Interviewer: A lone phenylalanine is the only aromatic residue at this site on a bacterial NADPH-dependent 7-cyano-7-deazaguanine reductase.

The target reads: MKKEILEVFDNRFPDRDYTIEIVNPEFTSVCPKTGLPDFGTITISYIPDKVCIELKSLKYYYLEFRNAGIFYENVTNTILDHMVETLRPREITVTTEWKARGGITETVSVSWSACGD

The starting minibinder reads: GRRARREALRAKFRREFKRLPDEYFEGLAEVLDRYEGDVDRMLSDHPYLPARAGVDPAIYRALLRELAALR

Predicted starting complex, target first:
Amino acid sequence: MKKEILEVFDNRFPDRDYTIEIVNPEFTSVCPKTGLPDFGTITISYIPDKVCIELKSLKYYYLEFRNAGIFYENVTNTILDHMVETLRPREITVTTEWKARGGITETVSVSWSACGD
Amino acid sequence: GRRARREALRAKFRREFKRLPDEYFEGLAEVLDRYEGDVDRMLSDHPYLPARAGVDPAIYRALLRELAALR
């Protein structure tokens, strides 16, 4: 559903592997348990195949989570699935870092590869 | 002191909130600290907060201002 916001453009250098790292330090969603906002940093690191993600669309895609009551782990895995479906990259890792109450932090990381080990 | 005033404010929150999870008051204080006590900016960014808490928006804002004053 929210995946349809994502836009892509052609990778003009498909004959070499290069890594694109995109960091959003201003991600926010809602804690499903408390109803208070959660704040996180999302890092997407991928090796493109045929297409690259268009950054303005990614910004709007992230904003769709602003009022969503969703656990950290589900945010991370949902973003991975949508990015894989949209980009079909050679490799991708989605990492999210969260400031939890009381100073405890959580990092969630998930990866996907076209080769499928 | 400040500790006593903080506990009095927590009790005031409990009277206004229909249900107040134990961690909610402290979590709210942490969010407010992220906004450096700026209640208006906090509620502008997160306008859903009073409704999700089941509290009238004016009352919610007033309670947040009291919490900001304790910083």

How do they meet?

Designer: Binder helices 2 and 4 and a loop lie against that phenylalanine, target F39, and nearby V30, L36, P37 and R101. All structures and changes in binding here are computed, not measured.

Interviewer: What does R34→I do? That helix 2 arginine rests on target F39.

Designer: It comes out ahead in the prediction and becomes the parent. I34 touches target F39 and K99, and binder Y35 joins it on F39. Target R101 gains a salt bridge from E30 and a hydrogen bond from G27's backbone. Removing a positive charge probably suits these basic neighbours.

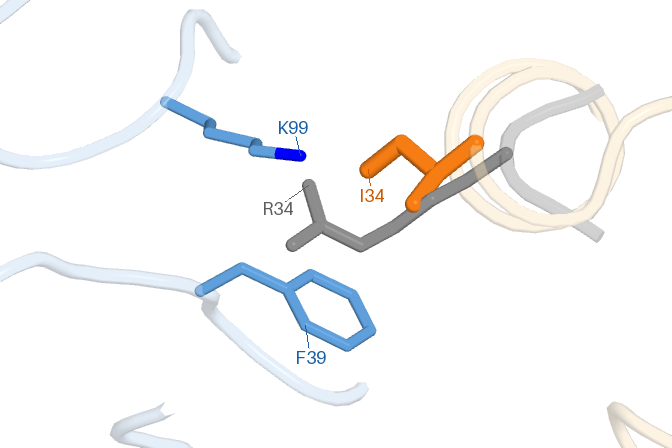
R34→I by target F39 and K99, with the old side chain gray, the new orange and the target blue. Only one of the repeated predictions is pictured each time, with dashes for its possible hydrogen bonds; the discussion ignores those that don't recur across predictions.

Interviewer: And G27→A + V31→N + I34→E? G27 bonds to target R101, V31 covers P37 and F39, and I34 touches F39 and K99.

Designer: The prediction puts it far behind. N31 hydrogen-bonds to target P37 and R101, and E34 pairs with K99, but both leave F39. Polar links seem a poor trade for covering that ring.

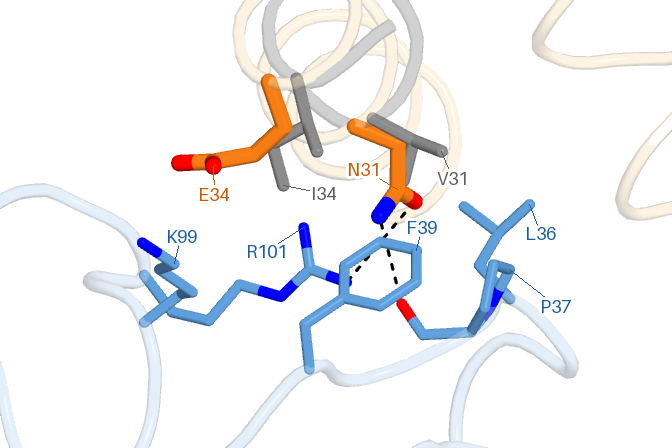
V31→N and I34→E near target P37, F39, K99 and R101.

Interviewer: What about E30→Y alone? The glutamate pairs with target R101 and bonds to G102's backbone.

Designer: It comes out far behind. Y30 only grazes target K99 and A100, and G27's bond to R101 goes too. The acid likely anchors this loop.

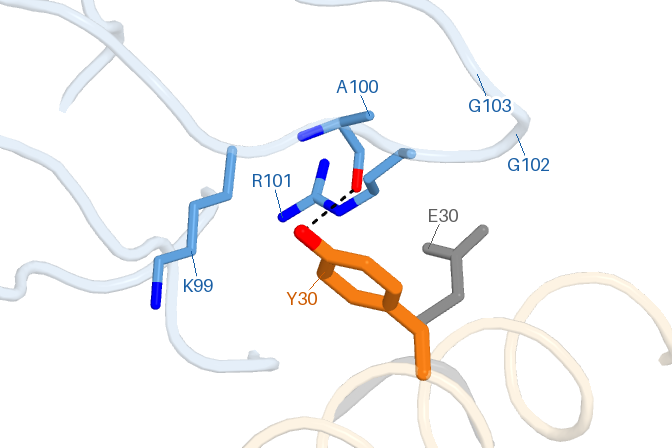
E30→Y beside the target loop from K99 to G103.

Interviewer: Take Y24→F + R52→L. Y24 lies on target L36, while R52, in helix 4, touches G35 and bonds to N67's backbone.

Designer: This design falls behind the parent. Both replacements keep their packing, but leucine cannot make the N67 bond. That may be the cost, though the missing tyrosine hydroxyl could contribute.

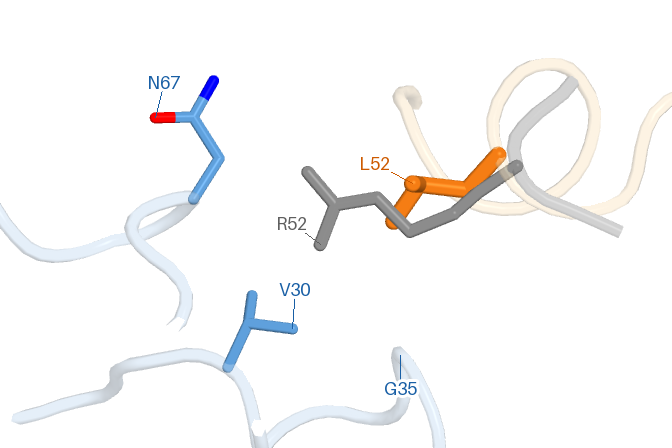
R52→L near target V30, G35 and N67.

Interviewer: How about G27→A + L28→F, where glycine bonds to target R101 and leucine brushes L36?

Designer: Far behind, with no reliable placement of the binder. Both side chains grow, so crowding is plausible, but I cannot single either out.

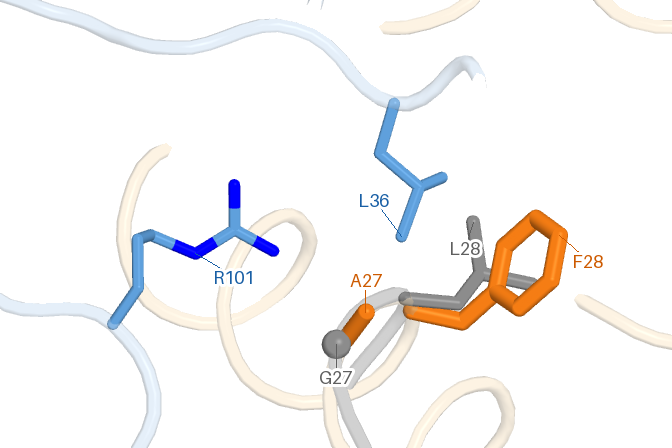
G27→A + L28→F laid onto the parent's pose, by target L36 and R101.

Interviewer: E23→K + G27→S changes that glycine too, plus a glutamate skimming target T34.

Designer: It trails by a wide margin in the prediction. K23 finds no lasting partner, and S27 bonds to target R101 in place of glycine's backbone contact. Added positive charge near target K33 may hurt, as may bulk at 27.

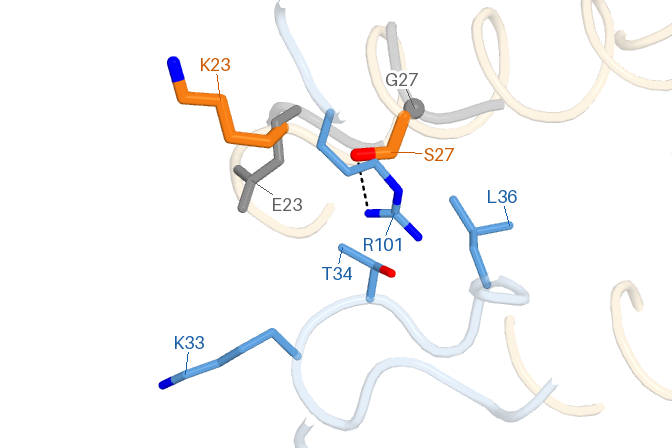
E23→K + G27→S near target K33, T34, L36 and R101.

Interviewer: What of Y24→H + L28→Q + E30→D? The first two meet target L36, and E30 holds R101 and G102.

Designer: It lands far behind, and the model cannot settle on a pose. Making L36's partners more polar while shortening the acid may weaken two footholds at once.

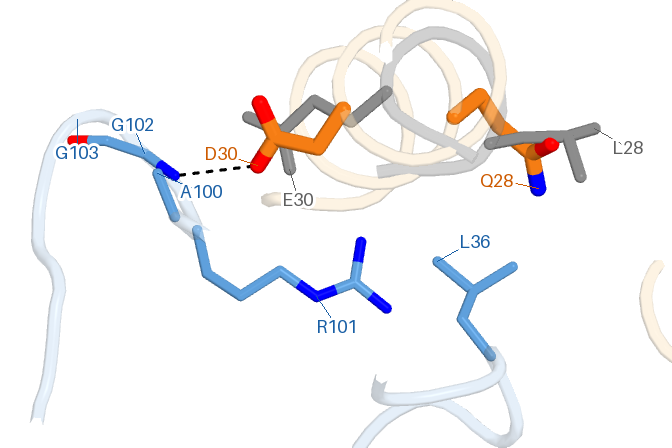
L28→Q and E30→D by target L36 and R101.

Interviewer: In helix 4, L49→Y + R52→F? L49 sits on target L36 and P37, and R52 on G35 and N67.

Designer: That also comes out far behind, without a dependable pose. Two rings may not fit here, and phenylalanine cannot hydrogen-bond to N67.

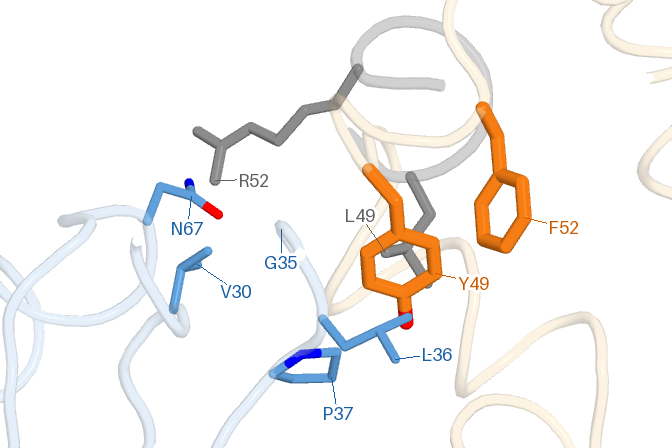
L49→Y + R52→F near target V30, L36, P37 and N67.

Interviewer: Consider K12→R + E30→D + V31→I. K12 has no steady contact, E30 pairs with target R101, and V31 covers P37 and F39.

Designer: The prediction places it behind. I31 additionally reaches target L36 and R101, but D30 lacks the salt bridge and G27's bond disappears. Aspartate may be too short, or isoleucine too large.

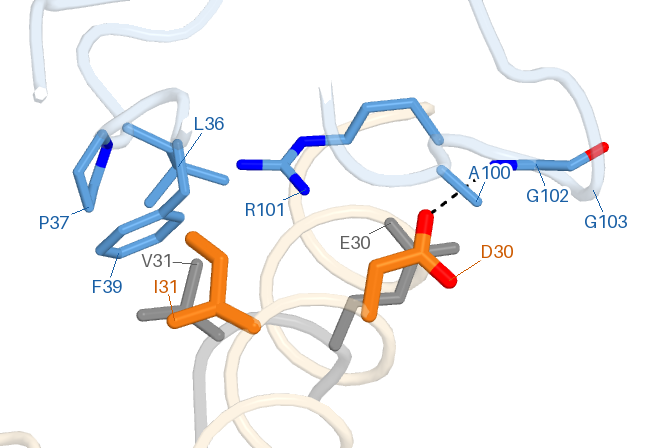
V31→I and E30→D by target P37, F39 and R101.

Interviewer: And A11→E + H46→F? A11 makes no steady contact, while H46, in a loop, touches target P37 and F39.

Designer: This pair comes out ahead and is the new parent. F46 adds target T28, binder D45's backbone bonds to R66, and Y48 reaches N67. A nonpolar ring plausibly suits this patch, although E11, still without a partner, could help indirectly.

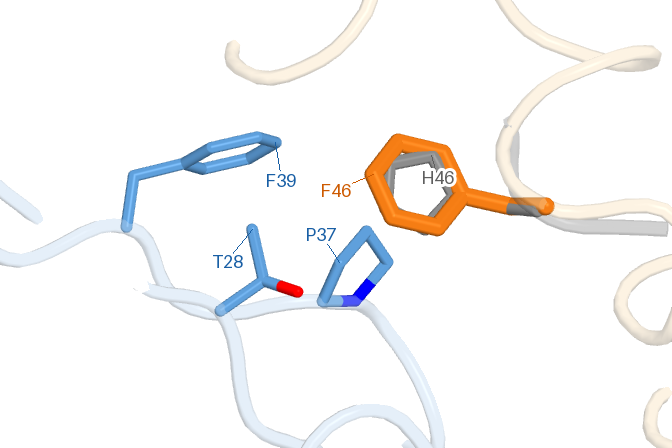
H46→F against target T28, P37 and F39.

Interviewer: What happens with G1→S, at a terminus that has no steady target contact?

Designer: It comes out level, so the parent stays. Serine finds no partner either.

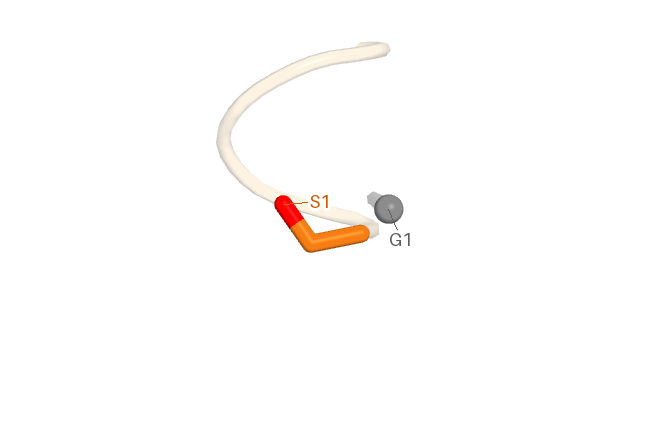
G1→S, with no target residue close enough to draw.

Interviewer: Then V31→I + D45→E? V31 covers target P37 and F39, and D45's backbone bonds to R66.

Designer: It finishes behind in the prediction, despite E45 forming a salt bridge with target R66. I31 adds L36, but G27 loses R101, as in the earlier I31 design. The extra carbon may nudge that arginine aside.

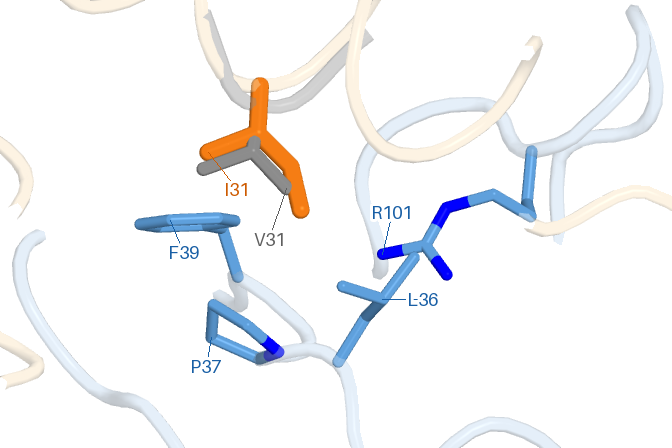
V31→I among target L36, P37, F39 and R101.

Interviewer: How does E23→W + Y48→K fare? E23 rests on target T34, and Y48 on V30 and N67.

Designer: Far behind. W23 has no stable contact, K48 hardly reaches target N67, and binder R52 loses its bond there. Lysine probably covers V30 poorly and sits badly near target R66.

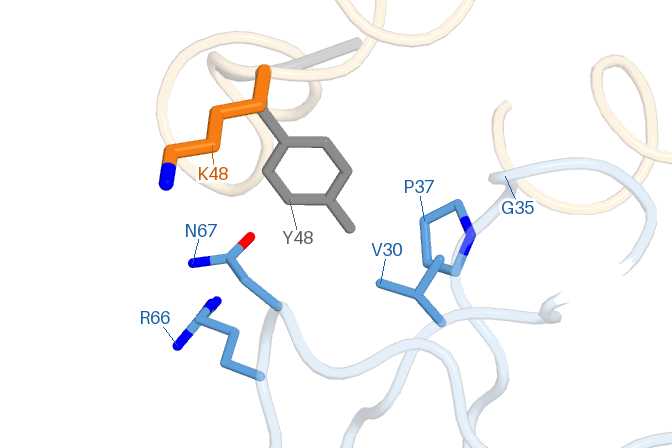
Y48→K near target V30, R66 and N67.

Interviewer: What about G1→S + L20→D + Y48→F? Only Y48 has steady contacts, with target V30 and N67.

Designer: The prediction has it ahead, and all three edits carry forward. F48 and F46 now both touch target R66, and R52 gains another bond to N67, though D45's bond goes and L49 shifts from L36 to P37. Dropping the hydroxyl may let the rings settle closer, but D20 could share the credit.

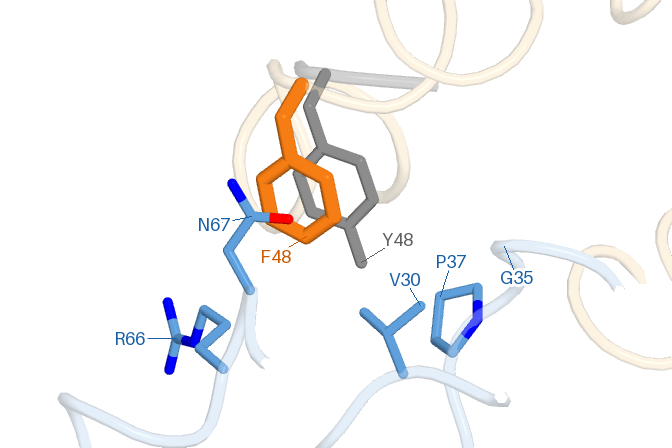
Y48→F near target V30, R66 and N67.

Interviewer: And R19→Y + F46→W? R19 skims target K33 and T34, while F46 touches T28, P37, F39 and R66.

Designer: It drops far behind. W46 keeps those partners, but binder F48 loses V30 and R66, and L28 loses L36. The larger ring may displace its neighbours, though Y19, only brushing T34, is not ruled out.

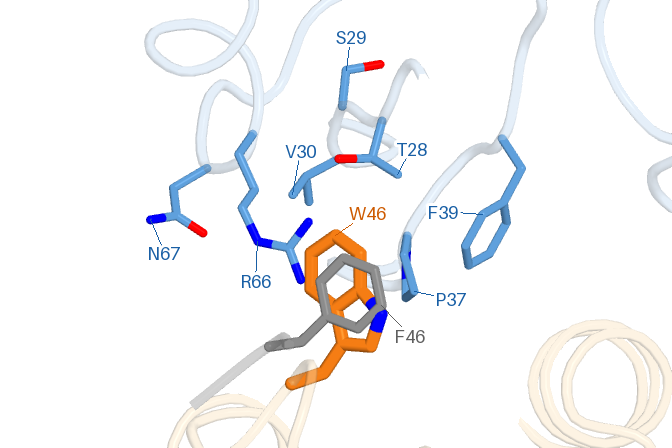
F46→W among target T28, P37, F39 and R66.

Interviewer: What of R19→Q + Y24→N, changing that same arginine and the tyrosine on target L36?

Designer: Its predicted binding is far behind the parent's. Q19 loses touch, N24 scarcely meets L36, and binder V31, F48 and R52 each shed a contact. A small polar residue likely leaves that leucine poorly covered.

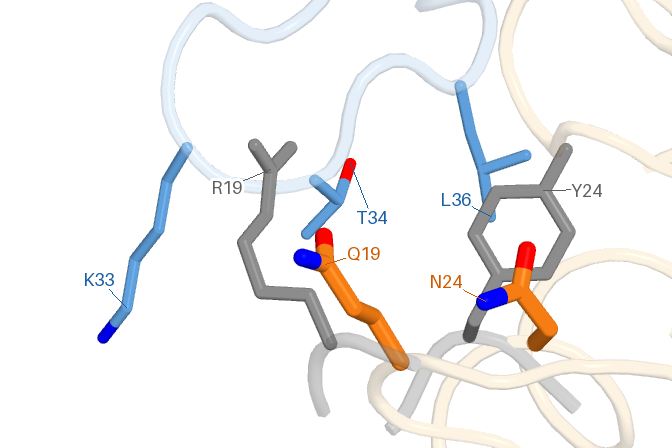
R19→Q + Y24→N by target K33, T34 and L36.

Interviewer: Suppose Y24→K + Y60→Q. Y24 lies on target L36, which Y60, in helix 5, just grazes.

Designer: That comes out far behind. K24 bonds to target T34's backbone instead, Q60 makes no steady contact, and packing on R66 and P37 thins. Again, L36 seems to need nonpolar cover.

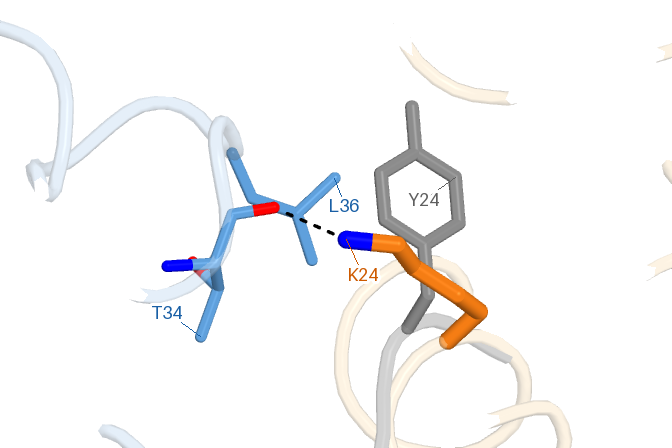
Y24→K beside target T34 and L36.

Interviewer: And F46→L alone, replacing the ring on target T28, P37, F39 and R66?

Designer: It ends up behind. L46 keeps P37 and F39 but misses T28 and R66, although binder D45 regains its backbone bond to R66. Leucine appears too small to span the patch.

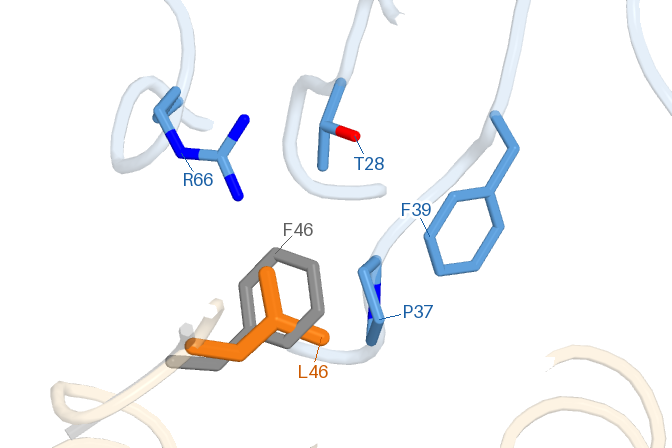
F46→L near target T28, P37, F39 and R66.

Interviewer: How about L28→K + F48→L + L49→A? L28 touches target L36, F48 meets V30, R66 and N67, and L49 sits on P37.

Designer: The prediction leaves it far behind, with no trustworthy pose. Shrinking two nonpolar side chains and charging a third probably removes too much packing.

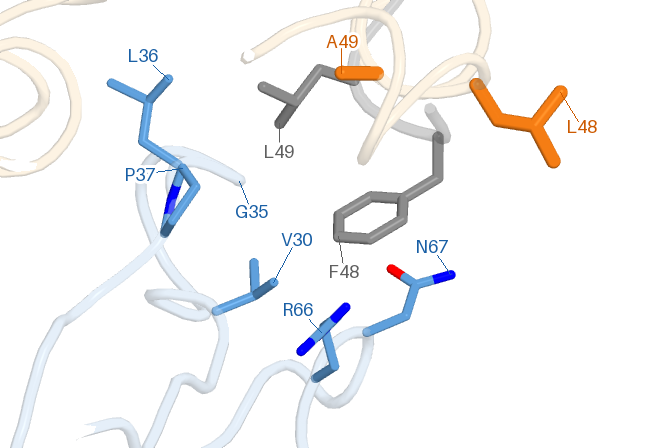
F48→L and L49→A laid onto the parent's pose, near target V30, P37, R66 and N67.

Interviewer: Which design is best overall?

Designer: The one carrying G1→S + A11→E + L20→D + R34→I + H46→F + Y48→F. It comes out far ahead of the start in the prediction, with a confidently modelled interface.

Its sequence is: SRRARREALREKFRREFKRDPDEYFEGLAEVLDIYEGDVDRMLSDFPFLPARAGVDPAIYRALLRELAALR

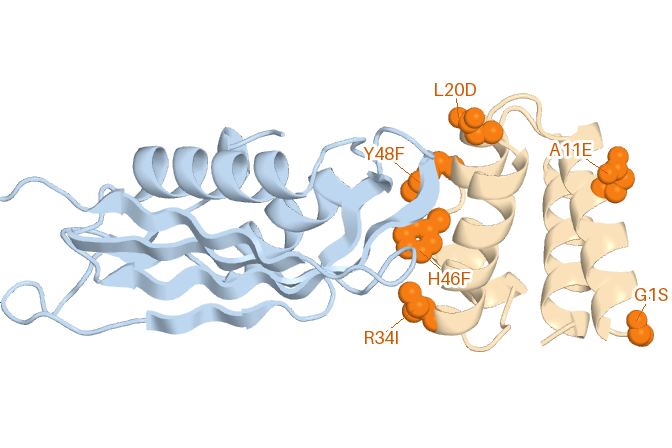
The final complex, target pale blue and binder pale orange, with changed side chains as orange spheres.

Interviewer: So what does this target want from a binder?

Designer: The predictions favor closely fitted nonpolar cover. Binder V31, I34, Y35 and F46 surround target F39, L49 sits on P37, Y24 and L28 cover L36, and F48 meets V30, R66 and N67. At 46, phenylalanine fares best of the residues tried.

Around that, they favor a glutamate at 30 to pair with target R101, a glycine at 27 whose backbone bonds to it, and an arginine at 52 for N67. They disfavor polar replacements on the nonpolar patch, even ones that add hydrogen bonds, and extra bulk at 27, 31 or 46, though much of that evidence comes from combined edits.